# Interface chemistry of a nanobody against a thioredoxin-like protein

A site built from loops and the helices around them poses a mixed chemical problem. A binder must cover nonpolar side chains while replacing the water it strips from neighbouring hydroxyls, charges and exposed backbone. Here that site belonged to a thioredoxin-like fold domain-containing protein from Vibrionaceae, and the binder was a nanobody (VHH).

Target sequence: MNKKISLLCVGLACLGALIGADQYNRYQTRIEAGKPFIPIEGKHYQVISKSEEVNALLTKLGVKEGETFEIMSYTCPACKSMEPMLDFFEAKGVPIQKFQIGMDTLPLAEAEYFVKEKSASNLNAFRKEMFIKMLSSAPAHEKITFAKQIPLEYGLSLDDLAAFDVKATTYKQLTLALADKLQVTHTPTIYVAGQYELIQKNHDSFEQFSKTFEHALNLGKPASVPEAEQK

Starting nanobody: EVQLVESGGGLVQPGGSLRLSCAASGRTYSSIGSGWFRQAPGKGRELVASILWSGDSTYYPDSVEGRFTISRDNAKRMVYLQMNSLRAEDTAVYYCAAETRDPDGGNEFYWGQGTQVTVSS

The two are predicted to dock like this:
Amino acid sequence: MNKKISLLCVGLACLGALIGADQYNRYQTRIEAGKPFIPIEGKHYQVISKSEEVNALLTKLGVKEGETFEIMSYTCPACKSMEPMLDFFEAKGVPIQKFQIGMDTLPLAEAEYFVKEKSASNLNAFRKEMFIKMLSSAPAHEKITFAKQIPLEYGLSLDDLAAFDVKATTYKQLTLALADKLQVTHTPTIYVAGQYELIQKNHDSFEQFSKTFEHALNLGKPASVPEAEQK
Amino acid sequence: EVQLVESGGGLVQPGGSLRLSCAASGRTYSSIGSGWFRQAPGKGRELVASILWSGDSTYYPDSVEGRFTISRDNAKRMVYLQMNSLRAEDTAVYYCAAETRDPDGGNEFYWGQGTQVTVSS
């Protein structure tokens, strides 16, 4: 009946509705930015089911009960980007074990295991160099050669590296078995307090992700441990 | 999403040969490399061959070097494992694997369902 008036009103109303929807969405975004971020189980993190096999693998890999660990790769840019957040929590006294996977990781695992066992105080410096080198544009064979040469910077020898071959192979096999039993499909994957898998893709920022990390640490604390009561 | 399907496994006598094939299908972001892993009963999964996208660089552990050869045909999206001079200790389920870079800078890993290789006299 009044379709001509309705068509005009629909045109102006549709434009006004689009403008109003945009303003509403901006307002909701401002509201969400001002709210405390509260991580949601099943979205931002999930509780892993640790079988007897997983627990045995963690023990063999030297992961203490309740200790945080990461499955990572030195050829993974997102893993390098994760390092500042992990360094922050390590500096606050949160030990973090790191285990590498990937197609080119066996010689890297040998070198890392050797540094971990013989020069543990240099392990963080070793990992920083490894990220820089492995993420460079160098051909793969040059990266492998370089990985074998990095221990020399810490006074270790190629003969010592070769003598560790069986132990390094076992270490790599245990790491792959752990990742398989945990059904790891991507790196980085972080298991906070040994049981809270963080789901990075469901976070809007590194800030949210860092808060989920801290939240999961608090979930893993024994009830008798005093909370941090800083100002 | 990438799907990997292995074929070519079977029963073979010691000293024999097999060629495994891995067909890749589906969308990939950016290939980093492909590999073959194996898992014997009661043992951990271990890498037996890898080939990296850049420069066709290959890697083999000592246990199979000189006996196994990985190769690829990018046009057919195929990866192969030629296994020669087979030994009883090579008996395992063999898995094809691929590693890709996702758009967010993470690495994604894909596994096939496996193909059985049995080396028995």

All structures and binding outcomes were in silico predictions from a model of the interface, and none was measured. Residues were numbered sequentially along each chain, without an antibody numbering scheme. Each mutant was made from the parent, meaning the best nanobody so far, and compared with it.

## CDR3 and the surface around target M103

E99P+F109A changed two CDR3 residues. Binder E99 had lain against target M103 and hydrogen-bonded to its backbone, close to the like-charged target D104. Binder F109 had covered target I101, G102, T185 and T187, pairing backbones with T185. With both mutations in place, predicted binding fell sharply. The mutant could not be placed reliably, so its contacts were unknown. Proline may have distorted the loop and alanine may have left a cavity, but their effects could not be separated.

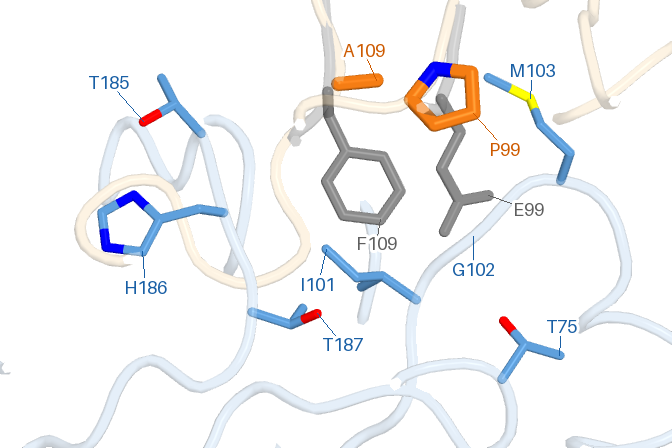
E99P+F109A overlaid on the parent's pose near target I101, M103, T185 and T187, with old side chains gray, new ones orange and target residues blue. Each close-up shows one of several predicted models, with close polar atoms joined by dashes; the description keeps to bonds found in a majority of the models.

S54L+E99L+E108Y replaced E99 again, along with CDR2 S54, which had grazed target A140, and CDR3 E108, which had rested on target H186. For this mutant, the interface was predicted to bind far worse. The new side chains met target A140, M103 and H186, respectively, but the bond to the M103 backbone disappeared, and framework F37 left target L176. The new nonpolar surface apparently did not compensate.

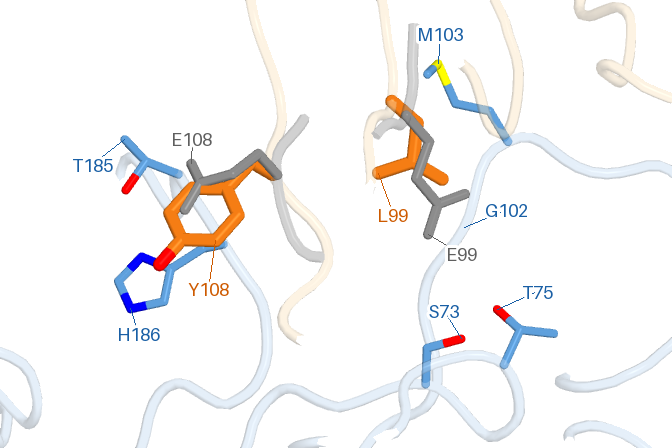
E99L and E108Y beside target T75, M103, T185 and H186.

G33I+R101V altered a CDR1 glycine that had skimmed target M103 and a CDR3 arginine that had bonded to the target T75 backbone and lain on P77. In the computational screen, the pair was predicted to weaken binding greatly. Binder I33 reached target M103 and D104, but V101 made no lasting contact, and binder Y59 lost target P107. Losing the arginine's reach was a plausible cause, though it was not isolated.

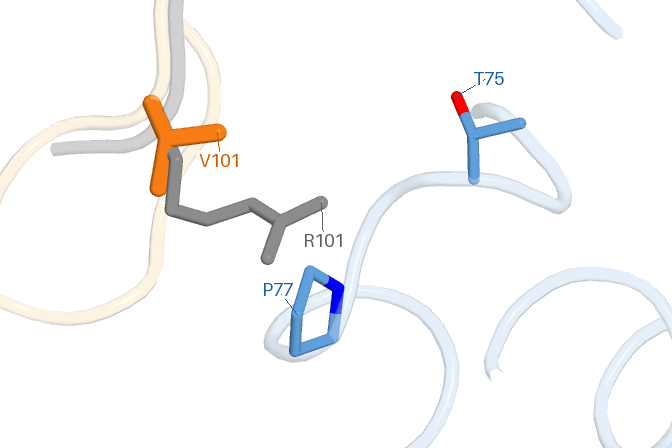
R101V beside target T75 and P77.

G33E+E108W, still on the starting design, replaced the glycine near target M103 and the glutamate on target H186. With these mutations in place, modelled binding rose, and the mutant became the parent. Binder E33 lay against target M103 and hydrogen-bonded to the side chain and backbone of T105, while W108 covered target T185 and H186.

The neighbouring contacts also changed. Binder L47 met target D104, binder S50 bonded to target T105, and binder L52 settled against the same threonine. Binder Y59 left target L106 and P107, and binder E99 lost its bond to the M103 backbone. The gain could have come from satisfying the threonine's polar groups, from the broad indole surface, or from both.

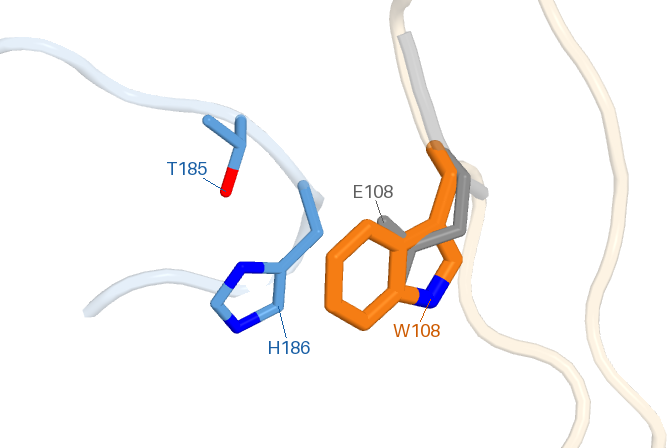
E108W beside target T185 and H186.

## The CDR3 turn at target A78

G35M+G105M put methionines in place of CDR1 G35, at the edge of target M103, and CDR3 G105, whose backbone had hydrogen-bonded to that of target A78. The resulting interface was predicted to bind far worse. No dependable arrangement of the complex emerged. Either site may have lacked room for a long side chain.

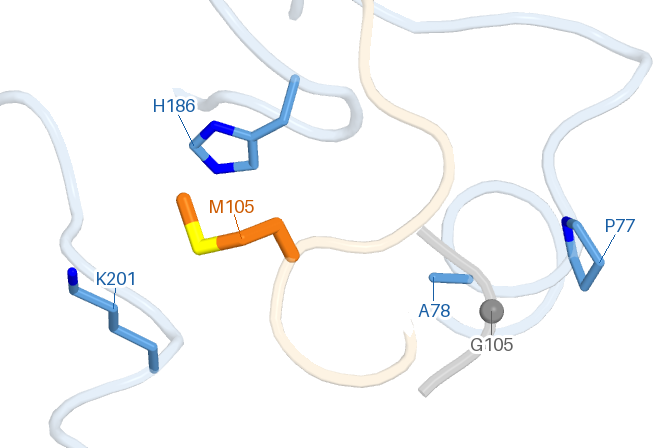
G105M overlaid on the parent's pose near target P77, A78, H186 and K201.

L52V+D104S+G105S shortened a CDR2 leucine that had rested on target T105 and L106. It also replaced binder D104, which had brushed target A78, and the glycine bonded to that alanine. The screen predicted much weaker binding. Binder V52 touched target T105 and A140, S104 had no stable partner, and S105 only skimmed target A78 and T187. Although binder F109 gained contact with target T185, the lost backbone bond may have mattered more.

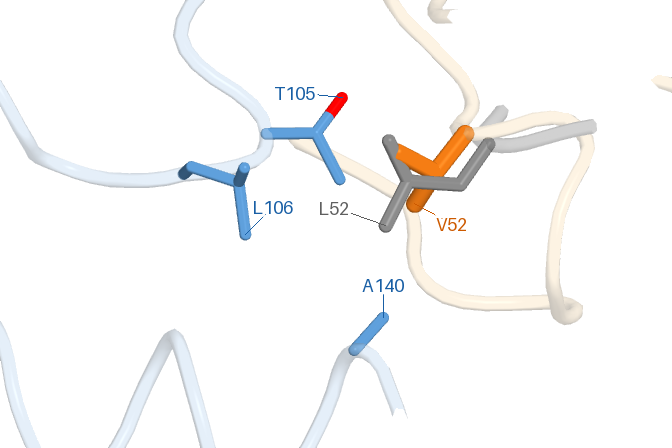
L52V beside target T105, L106 and A140.

G105W changed only the glycine bonded to target A78. With tryptophan there, predicted binding fell. The indole reached target K201, but the A78 bond was lost and the nanobody shifted. Binder E33 gave up its bonds to target T105 and moved against the like-charged target D104, which binder L47 no longer touched. The turn probably suited glycine's small size or backbone freedom, and disturbing it affected even CDR1.

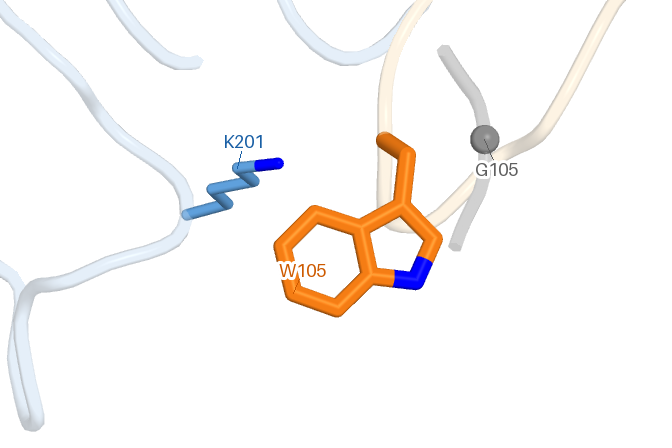
G105W near target K201, with the parent overlaid on the mutant's pose.

## CDR2 against target T105 and A140

Y59D replaced a CDR2 tyrosine that had lain across target D104 and T105. For this mutant, the modelled interface bound far worse. Binder D59 retained contact with T105 only. The likely costs were the loss of a broad aromatic surface and the arrival of a negative charge near the target's aspartate.

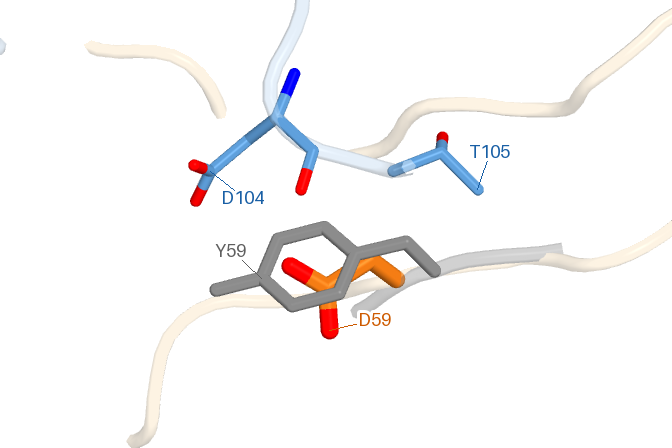
Y59D beside target D104 and T105.

G55D replaced a CDR2 glycine that had made no persistent contact with the target. The screen predicted stronger binding, and the mutation was carried forward. Binder D55 only grazed target A140, so the contacts did not explain the gain.

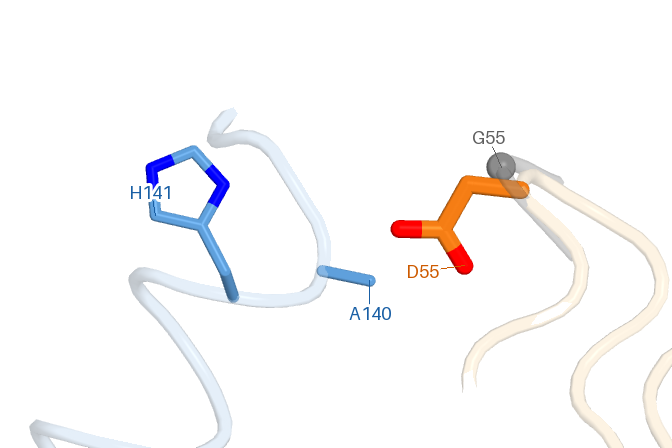
G55D near target A140 and H141.

## CDR3 between target T75 and K201

R101E reversed the charge of the arginine that had bonded to the target T75 backbone and rested on P77. With glutamate in place, computed binding fell. Binder E101 held no stable contact, and a new hydrogen bond from binder E99 to target T75 did not make up the difference. Since valine had also lost these contacts, the position appeared to favor a long hydrogen-bond donor.

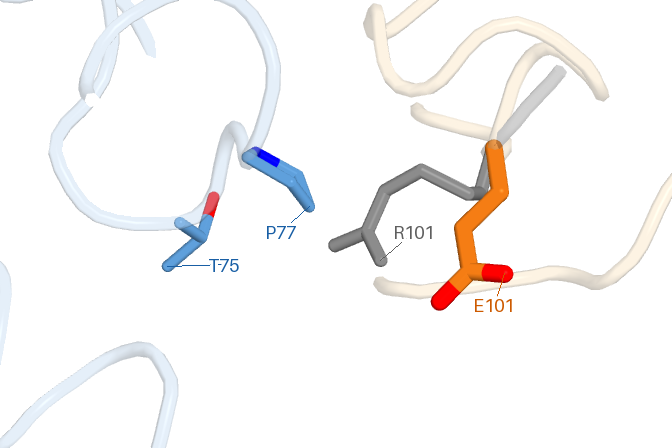
R101E beside target T75 and P77.

I32L+S57T+G106F involved all three CDRs. Binder I32 had lacked a regular partner, S57 had brushed target T105, A140 and I144, and G106 had skimmed target C76, A78 and T187. This mutant's interface was predicted to bind better, and it became the parent.

Binder L32 remained out of contact, T57 settled on target T105 and A140, and F106 lay among target A78, H186, P188, Q200 and K201. Binder D102 and D104 formed salt bridges with that lysine, and binder N107 added a bond to the target T75 backbone, while binder L52 lost target L106. The phenyl ring plausibly filled a vacant hollow and steadied CDR3, although no mutant isolated its contribution.

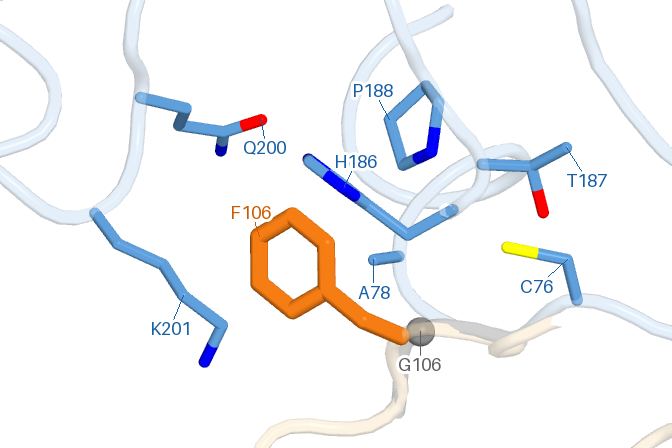
G106F among target A78, H186, P188, Q200 and K201.

S50N+G105K+F106L replaced that phenylalanine, the glycine bonded to target A78, and CDR2 S50, which had touched target M103 and bonded to the side chain and backbone of T105. In the screen, the combination was predicted to weaken binding severely. Binder N50 kept M103 but bonded to the target D104 backbone instead, K105 traded the A78 bond for contact with target P77, and L106 retained only target H186. Binder E33, L52 and T57 each lost an interaction with target T105. Both regions seemed to loosen, despite gains that included a salt bridge from framework R45 to target D180.

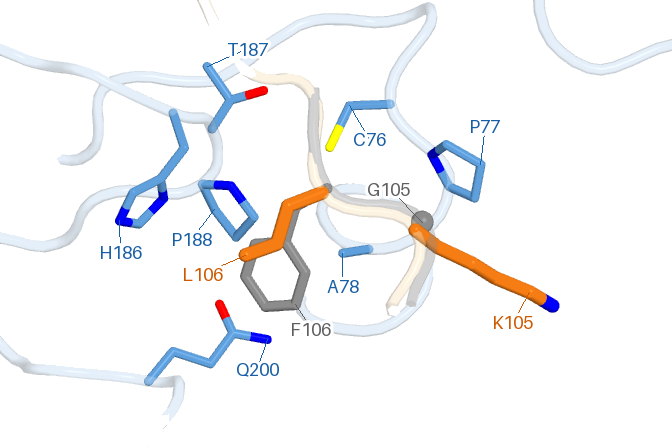
F106L and G105K near target P77, A78, H186 and P188.

Y59W+D102S+N107D changed the tyrosine on target D104 and T105, an aspartate paired with target K201, and CDR3 N107. That asparagine had bonded to the side chain and backbone of target T75, touched C76 and paired backbones with T187. With all three in place, predicted binding dropped steeply, and the nanobody could not be positioned with confidence. Aspartate lacks asparagine's donor amide, which may have mattered, but the larger ring or the missing charge at 102 could equally have been responsible.

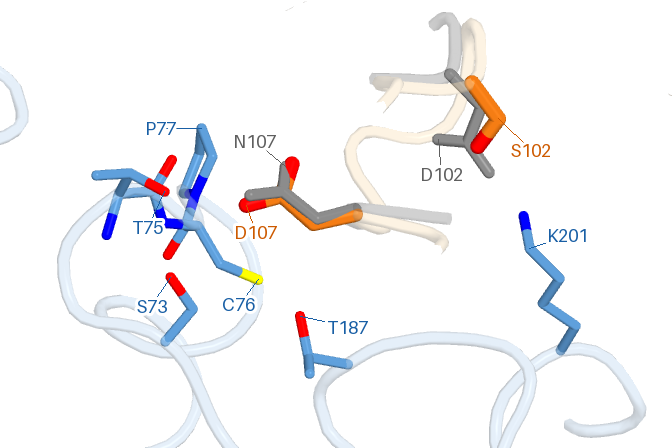
N107D and D102S overlaid on the parent's pose near target T75, C76, T187 and K201.

## Polar residues around target M103 and K201

S34E replaced a CDR1 serine that had only brushed target M103. The modelled interface bound about as well as before, and the parent was retained. Binder E34 was just as marginal a contact, suggesting that this side chain contributed little to the interface.

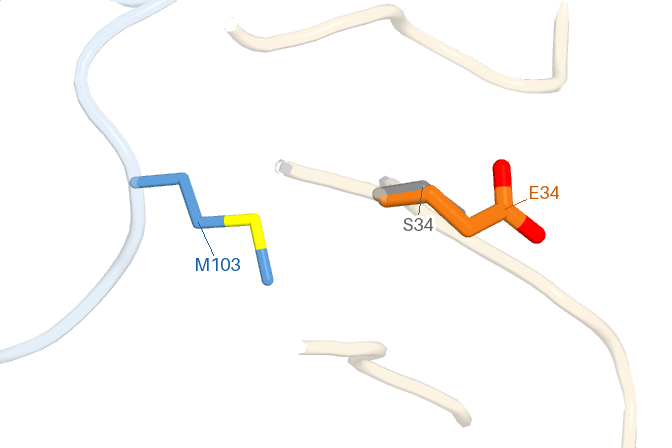
S34E near target M103.

D104G+G105K replaced a binder aspartate bridged to target K201 and the glycine bonded to target A78. The screen predicted weaker binding. Binder G104 merely skimmed A78, while K105 kept the backbone bond and added target P77. Binder D102 and F106 both lost target K201, and binder S50 lost its bond to the target T105 backbone, although the R45 bridge to target D180 appeared again. Removing an acid and adding a base probably made the loop a poorer partner for the target's lysine.

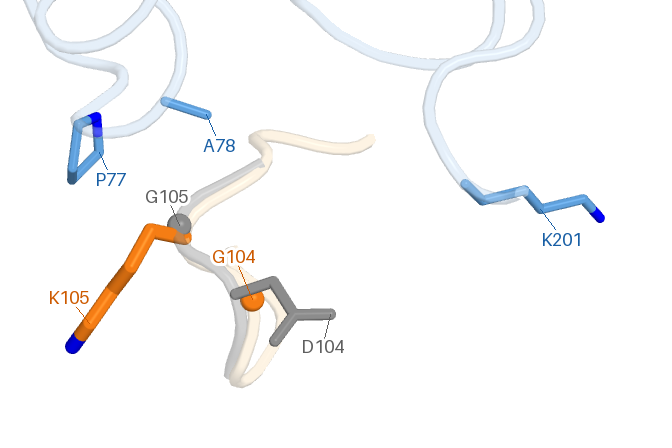
G105K and D104G beside target P77, A78 and K201.

D102E lengthened the other aspartate bridged to target K201 by one methylene. With glutamate in place, expected binding fell. Binder E102 found no lasting partner, and binder D104, F106 and W108 all lost the lysine, while L52 regained target L106. Because the charge was unchanged, the cluster probably depended on aspartate's shorter geometry.

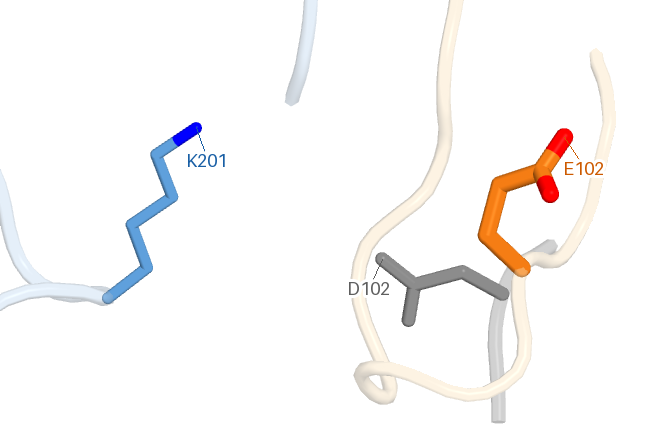
D102E near target K201.

S50Q+D102V+G105A replaced the serine bonded to target T105, the aspartate paired with target K201 and the glycine bonded to target A78. For this mutant, the interface was predicted to bind far worse. No reliable placement was obtained, so no contacts could be assigned. Crowding at 50 or 105 and the loss of charge at 102 were all possible causes.

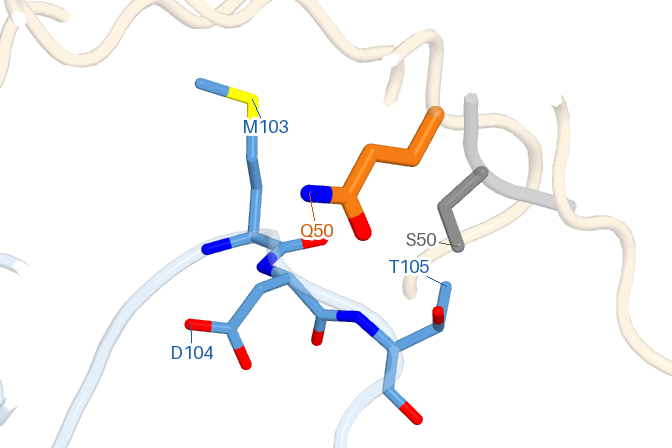
S50Q near target M103, D104 and T105.

## The interface as a whole

The best design carried I32L+G33E+G55D+S57T+G106F+E108W. It was predicted to bind far better than the starting nanobody, and its interface was modelled with confidence.

Final nanobody: EVQLVESGGGLVQPGGSLRLSCAASGRTYSSLESGWFRQAPGKGRELVASILWSDDTTYYPDSVEGRFTISRDNAKRMVYLQMNSLRAEDTAVYYCAAETRDPDGFNWFYWGQGTQVTVSS

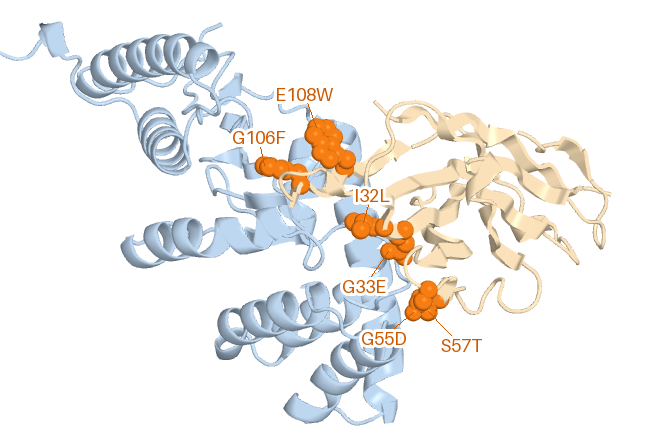
The final complex, with the target pale blue, the binder pale orange and side chains that differ from the start as orange spheres.

The predictions favored a binder that engaged two regions. Around target M103 to T105, they favored hydrogen-bonding partners for the threonine, namely glutamate at binder position 33 and a small serine at 50. Binder F37, L47, L52, T57 and the aromatic Y59 supplied the surrounding packing. Aspartate at 55 was also preferred, for reasons the contacts did not reveal.

In CDR3, they favored arginine at 101 and asparagine at 107 for target T75, glycine at 105 against target A78, and aspartates at 102 and 104 around target K201. Aromatic rings at 106, 108 and 109 covered the target loop from T185 to P188, although the support for these, as for several other positions, came from combined mutations.

Single mutations argued most directly against an acid at binder position 59 or 101, a longer acid at 102 and a bulky residue at 105. Every mutant that replaced binder G105 was predicted to bind worse, so the predictions favored keeping glycine in that turn and placing the aromatic bulk beside it.